# Side-chain changes in a minibinder against a DCL family protein

Target, a DCL family protein from Betaproteobacteria: MARKKPIVLETISFDTQTLALNFFHEMLQRYVPGEQVMPEDTLHLAELFKRHPTYLSKVGPGVKYFEVMPEQFNSQCFCAVLNDGTKEGFSYRKCVTQKGD

Starting minibinder, 93 residues: EFFFEEVLAAIDEGTRGETIYSLEEGLKEAKFLKRYARSREERRAISNFINILKEYLRYYRNPKEPKPSDSAQDDVLWKFMKVANRIYRRNFQ

Predicted starting complex, target first:
């Protein structure tokens, strides 16, 4: 039996992981590969990205902006574009379901 | 539905043996669900999830293989869980 866990970000909160997953899924579907994430969505996505267990090492030179990139199986994902030009595709699901604080 | 969440959690936290077992059990259940799919949308969602499980299984059975990107899970898992829940309600509730 899985336990429900609230997800609390600085910019938005969710009563359950499922609500957070729905929110970021719907956000992702508003974009196509190659598009930069809009400022309002970036606020929430930046706070979500901070939940990644290795955020500090991954953020390195800092995030310049977010975009959407293509993925396997005719899908897409969020991508952090760093100040050094590096692009890091990441899973919003992993950010939501982070287990080992 | 909790079963598949545990399969993915095992990828993150389990020992290699526990993860392989969970992936194998996940594949069995996903293939079982596929027999009850009624639409192209349902079949595609299940097949994409099966392929992700196979990629992880390939990696864990031979760590020299590239580790699959977990970003591919987001959309695939979302669609699969929606379809799996629909199939369970329709056929087993």
């Amino acid at each position: 039996m899985a336990r429900k866990k609230p997800i609390v970000l600085e910019t938005i909160s969710f009563d359950t992981q499922t609500l957070a997953l729905n929110f970021f899924h719907e956000m992702l579907q508003r974009y196509v590969p190659g598009e930069q994430v809009m400022p309002e969505d970036t606020l929430h996505l930046a706070e979500l990205f901070k939940r990644h267990p290795t955020y500090l090492s991954k953020v390195g030179p800092g995030v310049k902006y977010f975009e959407v990139m293509p993925e396997q199986f005719n899908s897409q994902c969020f991508c952090a574009v760093l100040n050094d030009g590096t692009k890091e595709g990441f899973s919003y699901r992993k950010c939501v379901t982070q287990k080992g604080d | 539905e909790f079963f598949f969440e545990e399969v993915l959690a095992a990828i993150d936290e389990g020992t290699r043996g526990e993860t392989i077992y969970s992936l194998e059990e996940g594949l069995k259940e996903a293939k079982f669900l596929k027999r009850y799919a009624r639409s192209r949308e349902e079949r595609r969602a299940i097949s994409n999830f099966i392929n992700i499980l196979k990629e992880y299984l390939r990696y864990y059975r031979n760590p020299k293989e590239p580790k699959p990107s977990d970003s591919a899970q987001d959309d695939v898992l979302w669609k699969f869980m929606k379809v799996a829940n629909r199939i369970y309600r329709r056929n087993f509730q």

The binder's helix 4 lay across the site, meeting the target's His25 and Gln29, strand residues Glu71, Ser75 and Cys77, and the stretch from Ser91 to Lys94. Binder helices 3 and 4 both touched Phe73 in a target loop, while helix 1 reached the target's Lys94 and Lys99.

All structures and outcomes here are predictions from computer-built interfaces, not measurements. Each mutant was compared with the template, the best design up to that point.

## 1. D12E

Binder Asp12, in helix 1, formed a salt bridge with target Lys94. Lengthening it to glutamate left the ranking about the same. Glu12 paired with target Arg93 instead and touched Thr97 and Lys99, apparently trading one salt bridge for a comparable one.

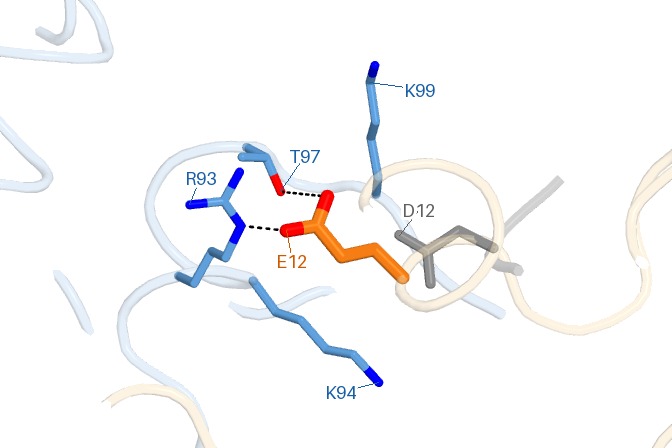
D12E with target Arg93, Lys94, Thr97 and Lys99, showing the old side chain in gray, the new in orange and target residues in blue. Throughout, dashed lines are the polar contacts of just the one model drawn; only those that persist from model to model count as bonds in the text.

## 2. N48F

Asn48, in binder helix 3, rested against target Phe73 and was changed to phenylalanine. The mutant ranked about level with the template. Phe48 touched the same ring, so an aromatic partner seemed to offer no advantage here.

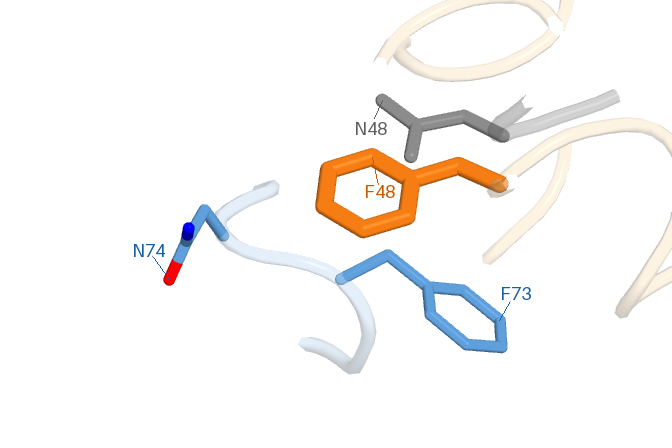
N48F beside target Phe73 and Asn74.

## 3. D74G

Asp74, in binder helix 4, lay against target Ser91 and Tyr92, hydrogen-bonding to the serine and to the tyrosine's backbone. With glycine there, the design ranked worse. It could not be placed reliably on the target. Glycine has no side chain to make those bonds and also tends to loosen helices, and either could have mattered.

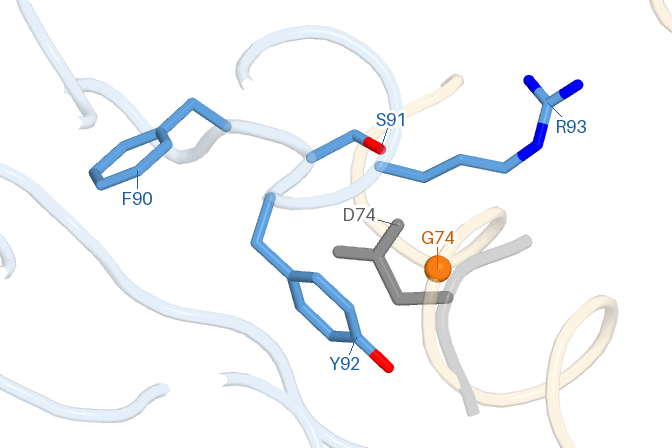
D74G with target Phe90, Ser91, Tyr92 and Arg93.

## 4. E5M

Methionine replaced binder Glu5, a helix 1 residue with no consistent target contact. The ranking hardly moved. Met5 found no lasting partner either, which probably explains the indifference.

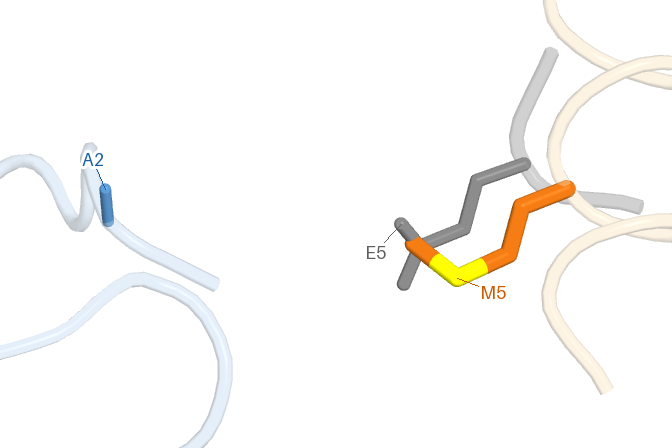
E5M with target Ala2.

## 5. W78E

Trp78, in binder helix 4, leaned on target Asn22 and His25 and hydrogen-bonded to the histidine. The glutamate mutant ranked worse, and its position on the target was uncertain. A small, charged side chain presumably could replace neither the indole's broad surface nor its hydrogen-bond donor.

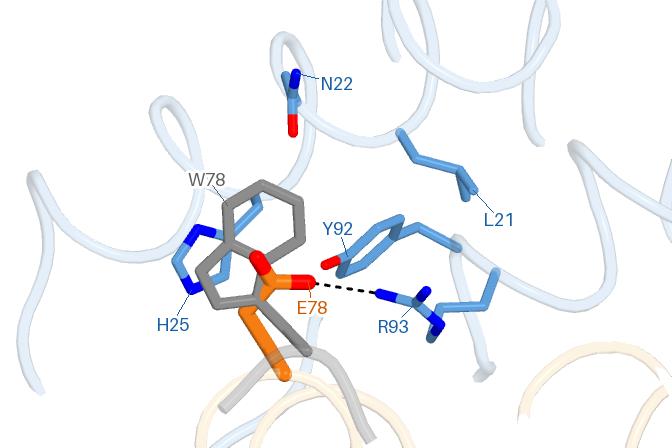
W78E with target Leu21, Asn22, His25, Tyr92 and Arg93.

## 6. D12L

Binder Asp12, the salt-bridge partner of target Lys94, became leucine. This ranked about the same as the template. Leu12 touched target Lys94, Thr97 and Lys99, and its backbone hydrogen-bonded to that of Gly100. Elsewhere, binder Ala72 met target Gln72, while binder Asp75 lost its bond to target Gln29. A charge at position 12 appeared dispensable.

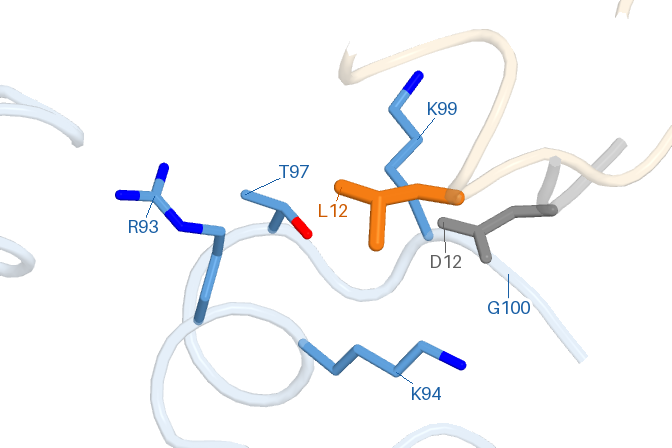
D12L with target Arg93, Lys94, Thr97, Lys99 and Gly100.

## 7. D74F

Phenylalanine took the place of binder Asp74, which hydrogen-bonded to target Ser91 and the Tyr92 backbone. The mutant ranked worse. No dependable arrangement of the complex emerged, but a ring cannot supply a carboxylate's hydrogen bonds, and added bulk seemed no substitute.

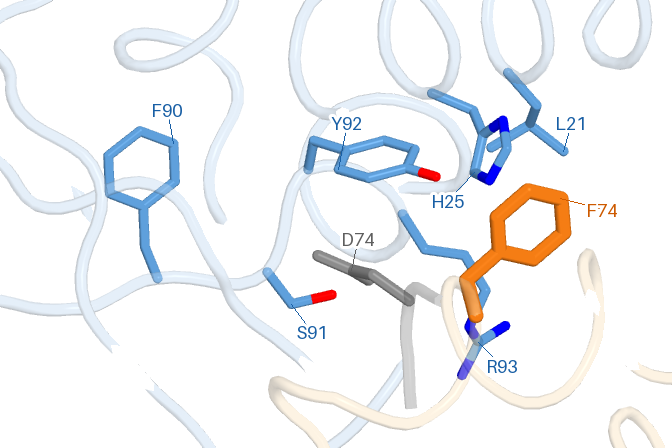
D74F with target Leu21, His25 and Phe90 through Arg93.

## 8. L8D

Leu8, in binder helix 1, only grazed target Arg93. Changing it to aspartate made little difference to the ranking. Asp8 stayed in equally marginal contact, a reminder that a nearby opposite charge does not guarantee a salt bridge.

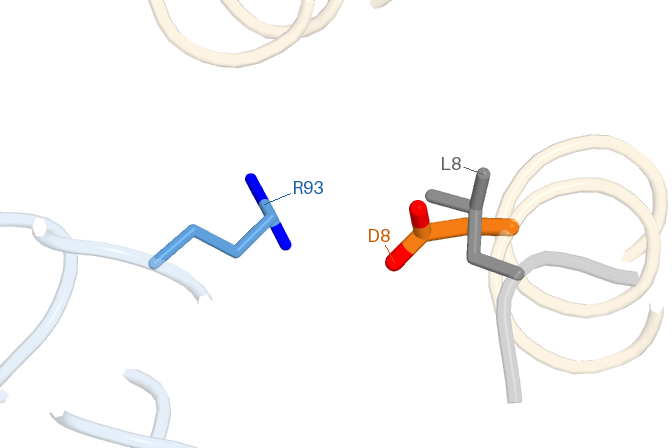
L8D with target Arg93.

## 9. D74L

Binder Asp74, bonded to target Ser91 and the Tyr92 backbone, was changed to leucine. This mutant ranked far worse and had no trustworthy placement. Leucine branches like aspartate but is nonpolar. Together with glycine and phenylalanine, it suggested that this spot needs hydrogen-bond acceptors, though why leucine fared worst was unclear.

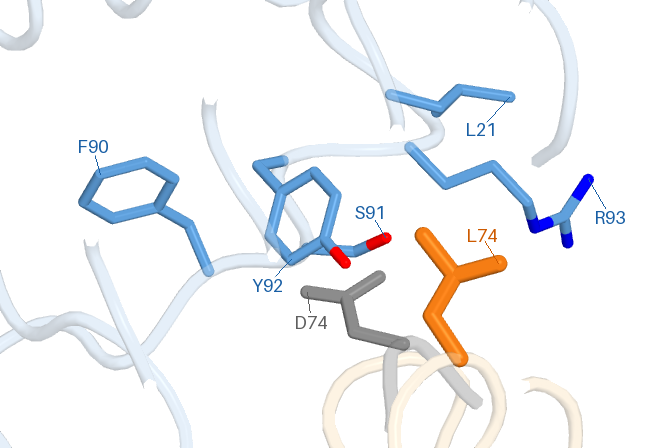
D74L with target Leu21 and Phe90 through Arg93.

## 10. F3D

Phe3, in the binder's N-terminal loop, had no persistent target contact and was changed to aspartate. The mutant ranked better and became the template.

Asp3 formed a salt bridge with target Arg3, a likely source of the gain. Binder Glu5 also paired with target Arg93, the binder's Leu8 backbone hydrogen-bonded to target Lys94, and binder Asp70 bonded to target His52. Binder Glu13 lost its bridge to target Lys99.

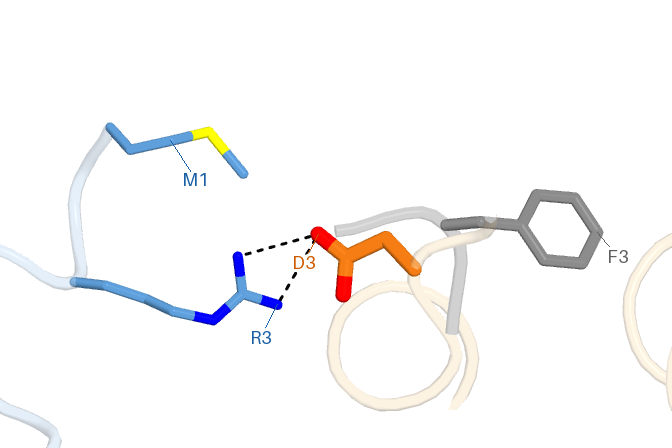
F3D with target Met1 and Arg3.

## 11. S71R

Ser71, in binder helix 4, hydrogen-bonded to target Glu71 and touched Cys77 and Phe90. Arginine there ranked about even with the F3D template. Arg71 kept those neighbors, reached target Gly89 and made a salt bridge with Glu71. Other contacts came and went, including loss of the bridge from binder Glu5 to target Arg93, so gains and losses may have cancelled.

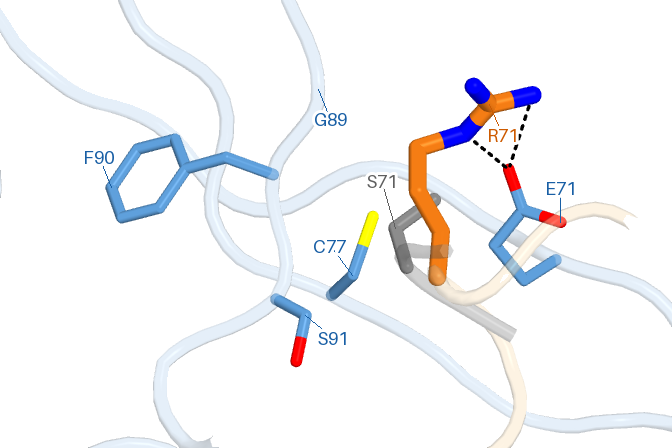
S71R with target Glu71, Cys77, Gly89, Phe90 and Ser91.

## 12. A9S

Serine replaced Ala9 of binder helix 1, which brushed target Lys94 and Thr97. The ranking was essentially unchanged. Ser9 made only faint contact with Thr97, and its hydroxyl apparently found nothing useful to bond with.

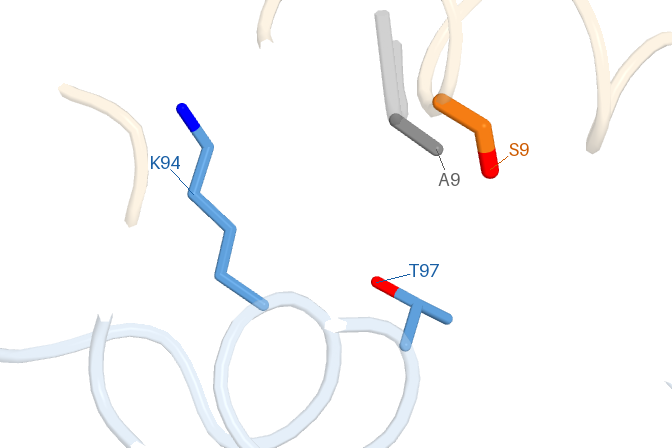
A9S with target Lys94 and Thr97.

## 13. I52W

Ile52, in binder helix 3, sat against target Phe73 and was changed to tryptophan. The two designs ranked about alike. Trp52 still met Phe73, while binder Glu13 regained its bridge to target Lys99 and binder Asp3 lost its bridge to target Arg3. A larger side chain alone did not seem to help.

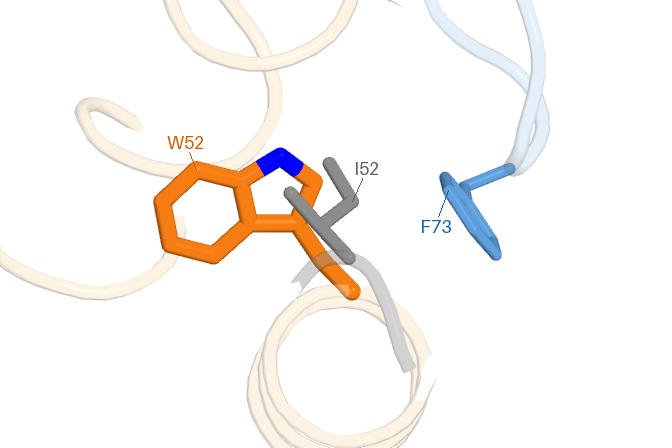
I52W beside target Phe73.

## 14. I52M

Binder Ile52, against target Phe73, was changed to methionine. This mutant ranked far better, and the template now carried F3D/I52M.

Met52 also touched Phe73, but its neighbors' contacts shifted. Binder Asn48 gained hydrogen bonds to target Asn74 and the Phe73 backbone, and binder Glu55 settled against Phe73, giving up a bond to target Gln72. Binder Glu5 and Leu8 lost their bonds to target Arg93 and Lys94. Flexible, unbranched methionine may have let helix 3 fit this loop better than isoleucine or tryptophan did.

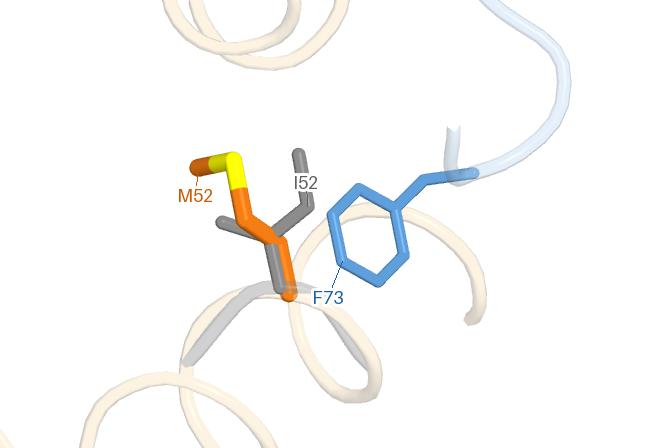
I52M beside target Phe73, with the old binder laid onto the new pose.

## 15. D75N

Asp75, in binder helix 4, touched target Ser75 and Gln76 and hydrogen-bonded to Gln29 and the Gln76 backbone. Asparagine in its place ranked far worse. Asn75 kept only the Ser75 contact, and binder Asp74 lost touch with target Arg93, though a few contacts formed elsewhere. Since the shapes are so similar, the carboxylate itself probably mattered: the amide loses the charge and swaps an acceptor for a donor.

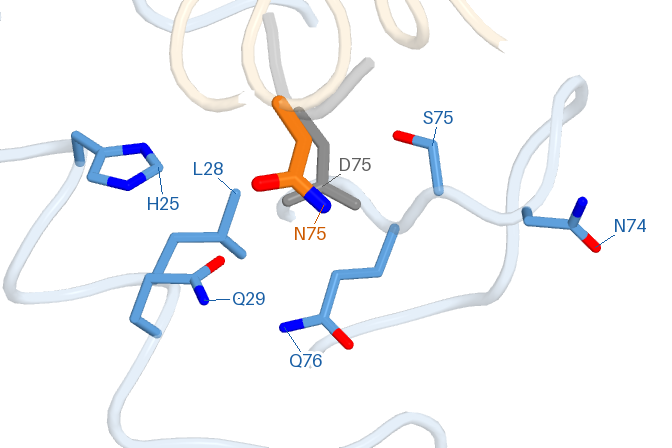
D75N with target His25, Leu28, Gln29 and Asn74 through Gln76.

## 16. D75L

Leucine replaced binder Asp75, the hydrogen-bond partner of target Gln29 and the Gln76 backbone. The result ranked worse than the template. Leu75 lay against target Leu28, Gln29 and Ser75 but made neither bond, and binder Asn48 lost its bonds to the target's Phe73 loop. Nonpolar contact may have repaid part of the loss, which would fit the smaller drop than with asparagine.

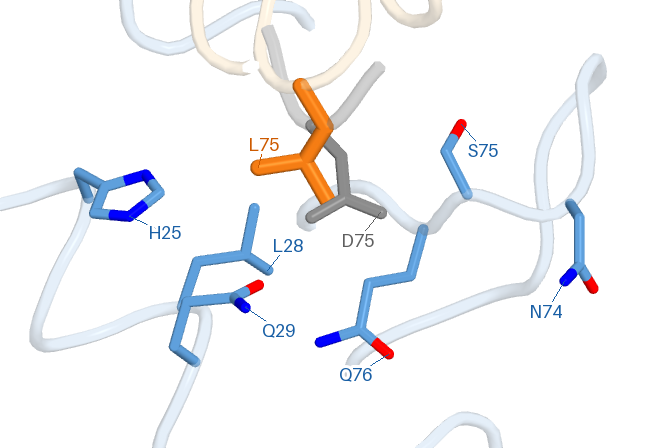
D75L with target His25, Leu28, Gln29 and Asn74 through Gln76.

## 17. V76Q

Val76, in binder helix 4, touched target Phe73 and was changed to glutamine. The mutant ranked far worse. Gln76 contacted target Phe73 and Ser75 and hydrogen-bonded to the Phe73 backbone, while binder Asn48 lost its own bond to that backbone and binder Asp74 lost contact with target Arg93. The longer, polar side chain may have displaced an existing bond while giving the ring a poorer hydrophobic partner.

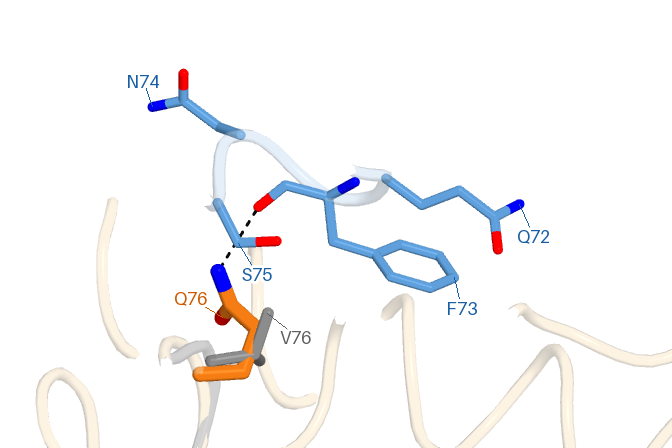
V76Q with target Gln72, Phe73, Asn74 and Ser75.

## 18. E6D

Glu6, in binder helix 1, made only glancing contact with target Arg3. Shortening it to aspartate gave a mutant that ranked better, and the change was kept. Asp6 formed a salt bridge with Arg3. The charge was the same, so the gain probably came from better placement of the carboxylate.

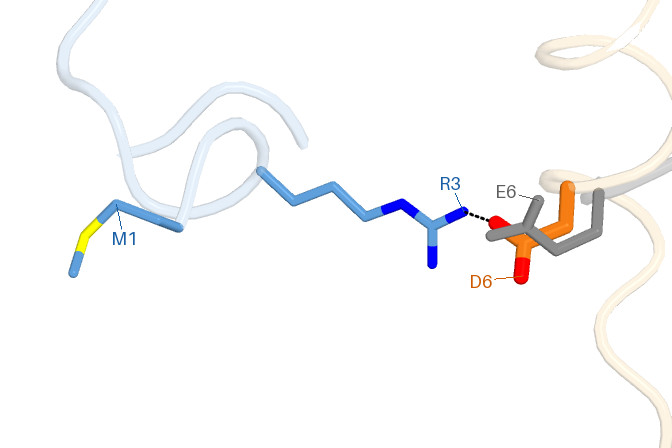
E6D with target Met1 and Arg3.

## The final design

The best design overall carried F3D/E6D/I52M. It ranked far better than the start, and its interface was predicted with confidence.

Final sequence: EFDFEDVLAAIDEGTRGETIYSLEEGLKEAKFLKRYARSREERRAISNFINMLKEYLRYYRNPKEPKPSDSAQDDVLWKFMKVANRIYRRNFQ

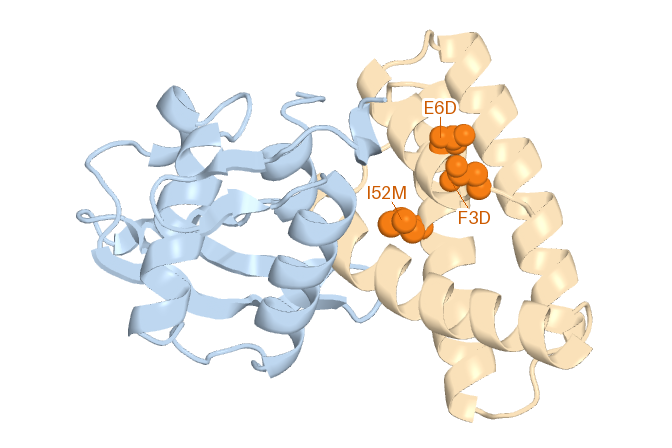
The whole final complex, with the target pale blue, the binder pale orange and the side chains changed by F3D/E6D/I52M as orange spheres.

## What this target wants from a binder

The predictions favor an interface carried by binder helix 4. Asp74 bonds to target Ser91 and the backbone of Tyr92 and Arg93, Asp75 bonds to target Gln29 and the Gln76 backbone, and Trp78 lays its ring against target His25. Every replacement tried at these positions ranked worse, even the conservative D75N.

Around target Phe73, the predictions favor well-fitted nonpolar side chains: compact valine at binder position 76 and flexible methionine at 52, with Asn48 hydrogen-bonding to the loop. Aromatic bulk at 48 or 52 added nothing. Near target Arg3, they favor an acidic binder N-terminus, with aspartates at 3 and 6.

Binder positions 5, 8, 9, 12 and 71 tolerated the changes tried, without benefit. For predicted binding, the changes to avoid are removing either carboxylate at 74 or 75, trading Trp78 for an acid, and putting a longer polar side chain at 76.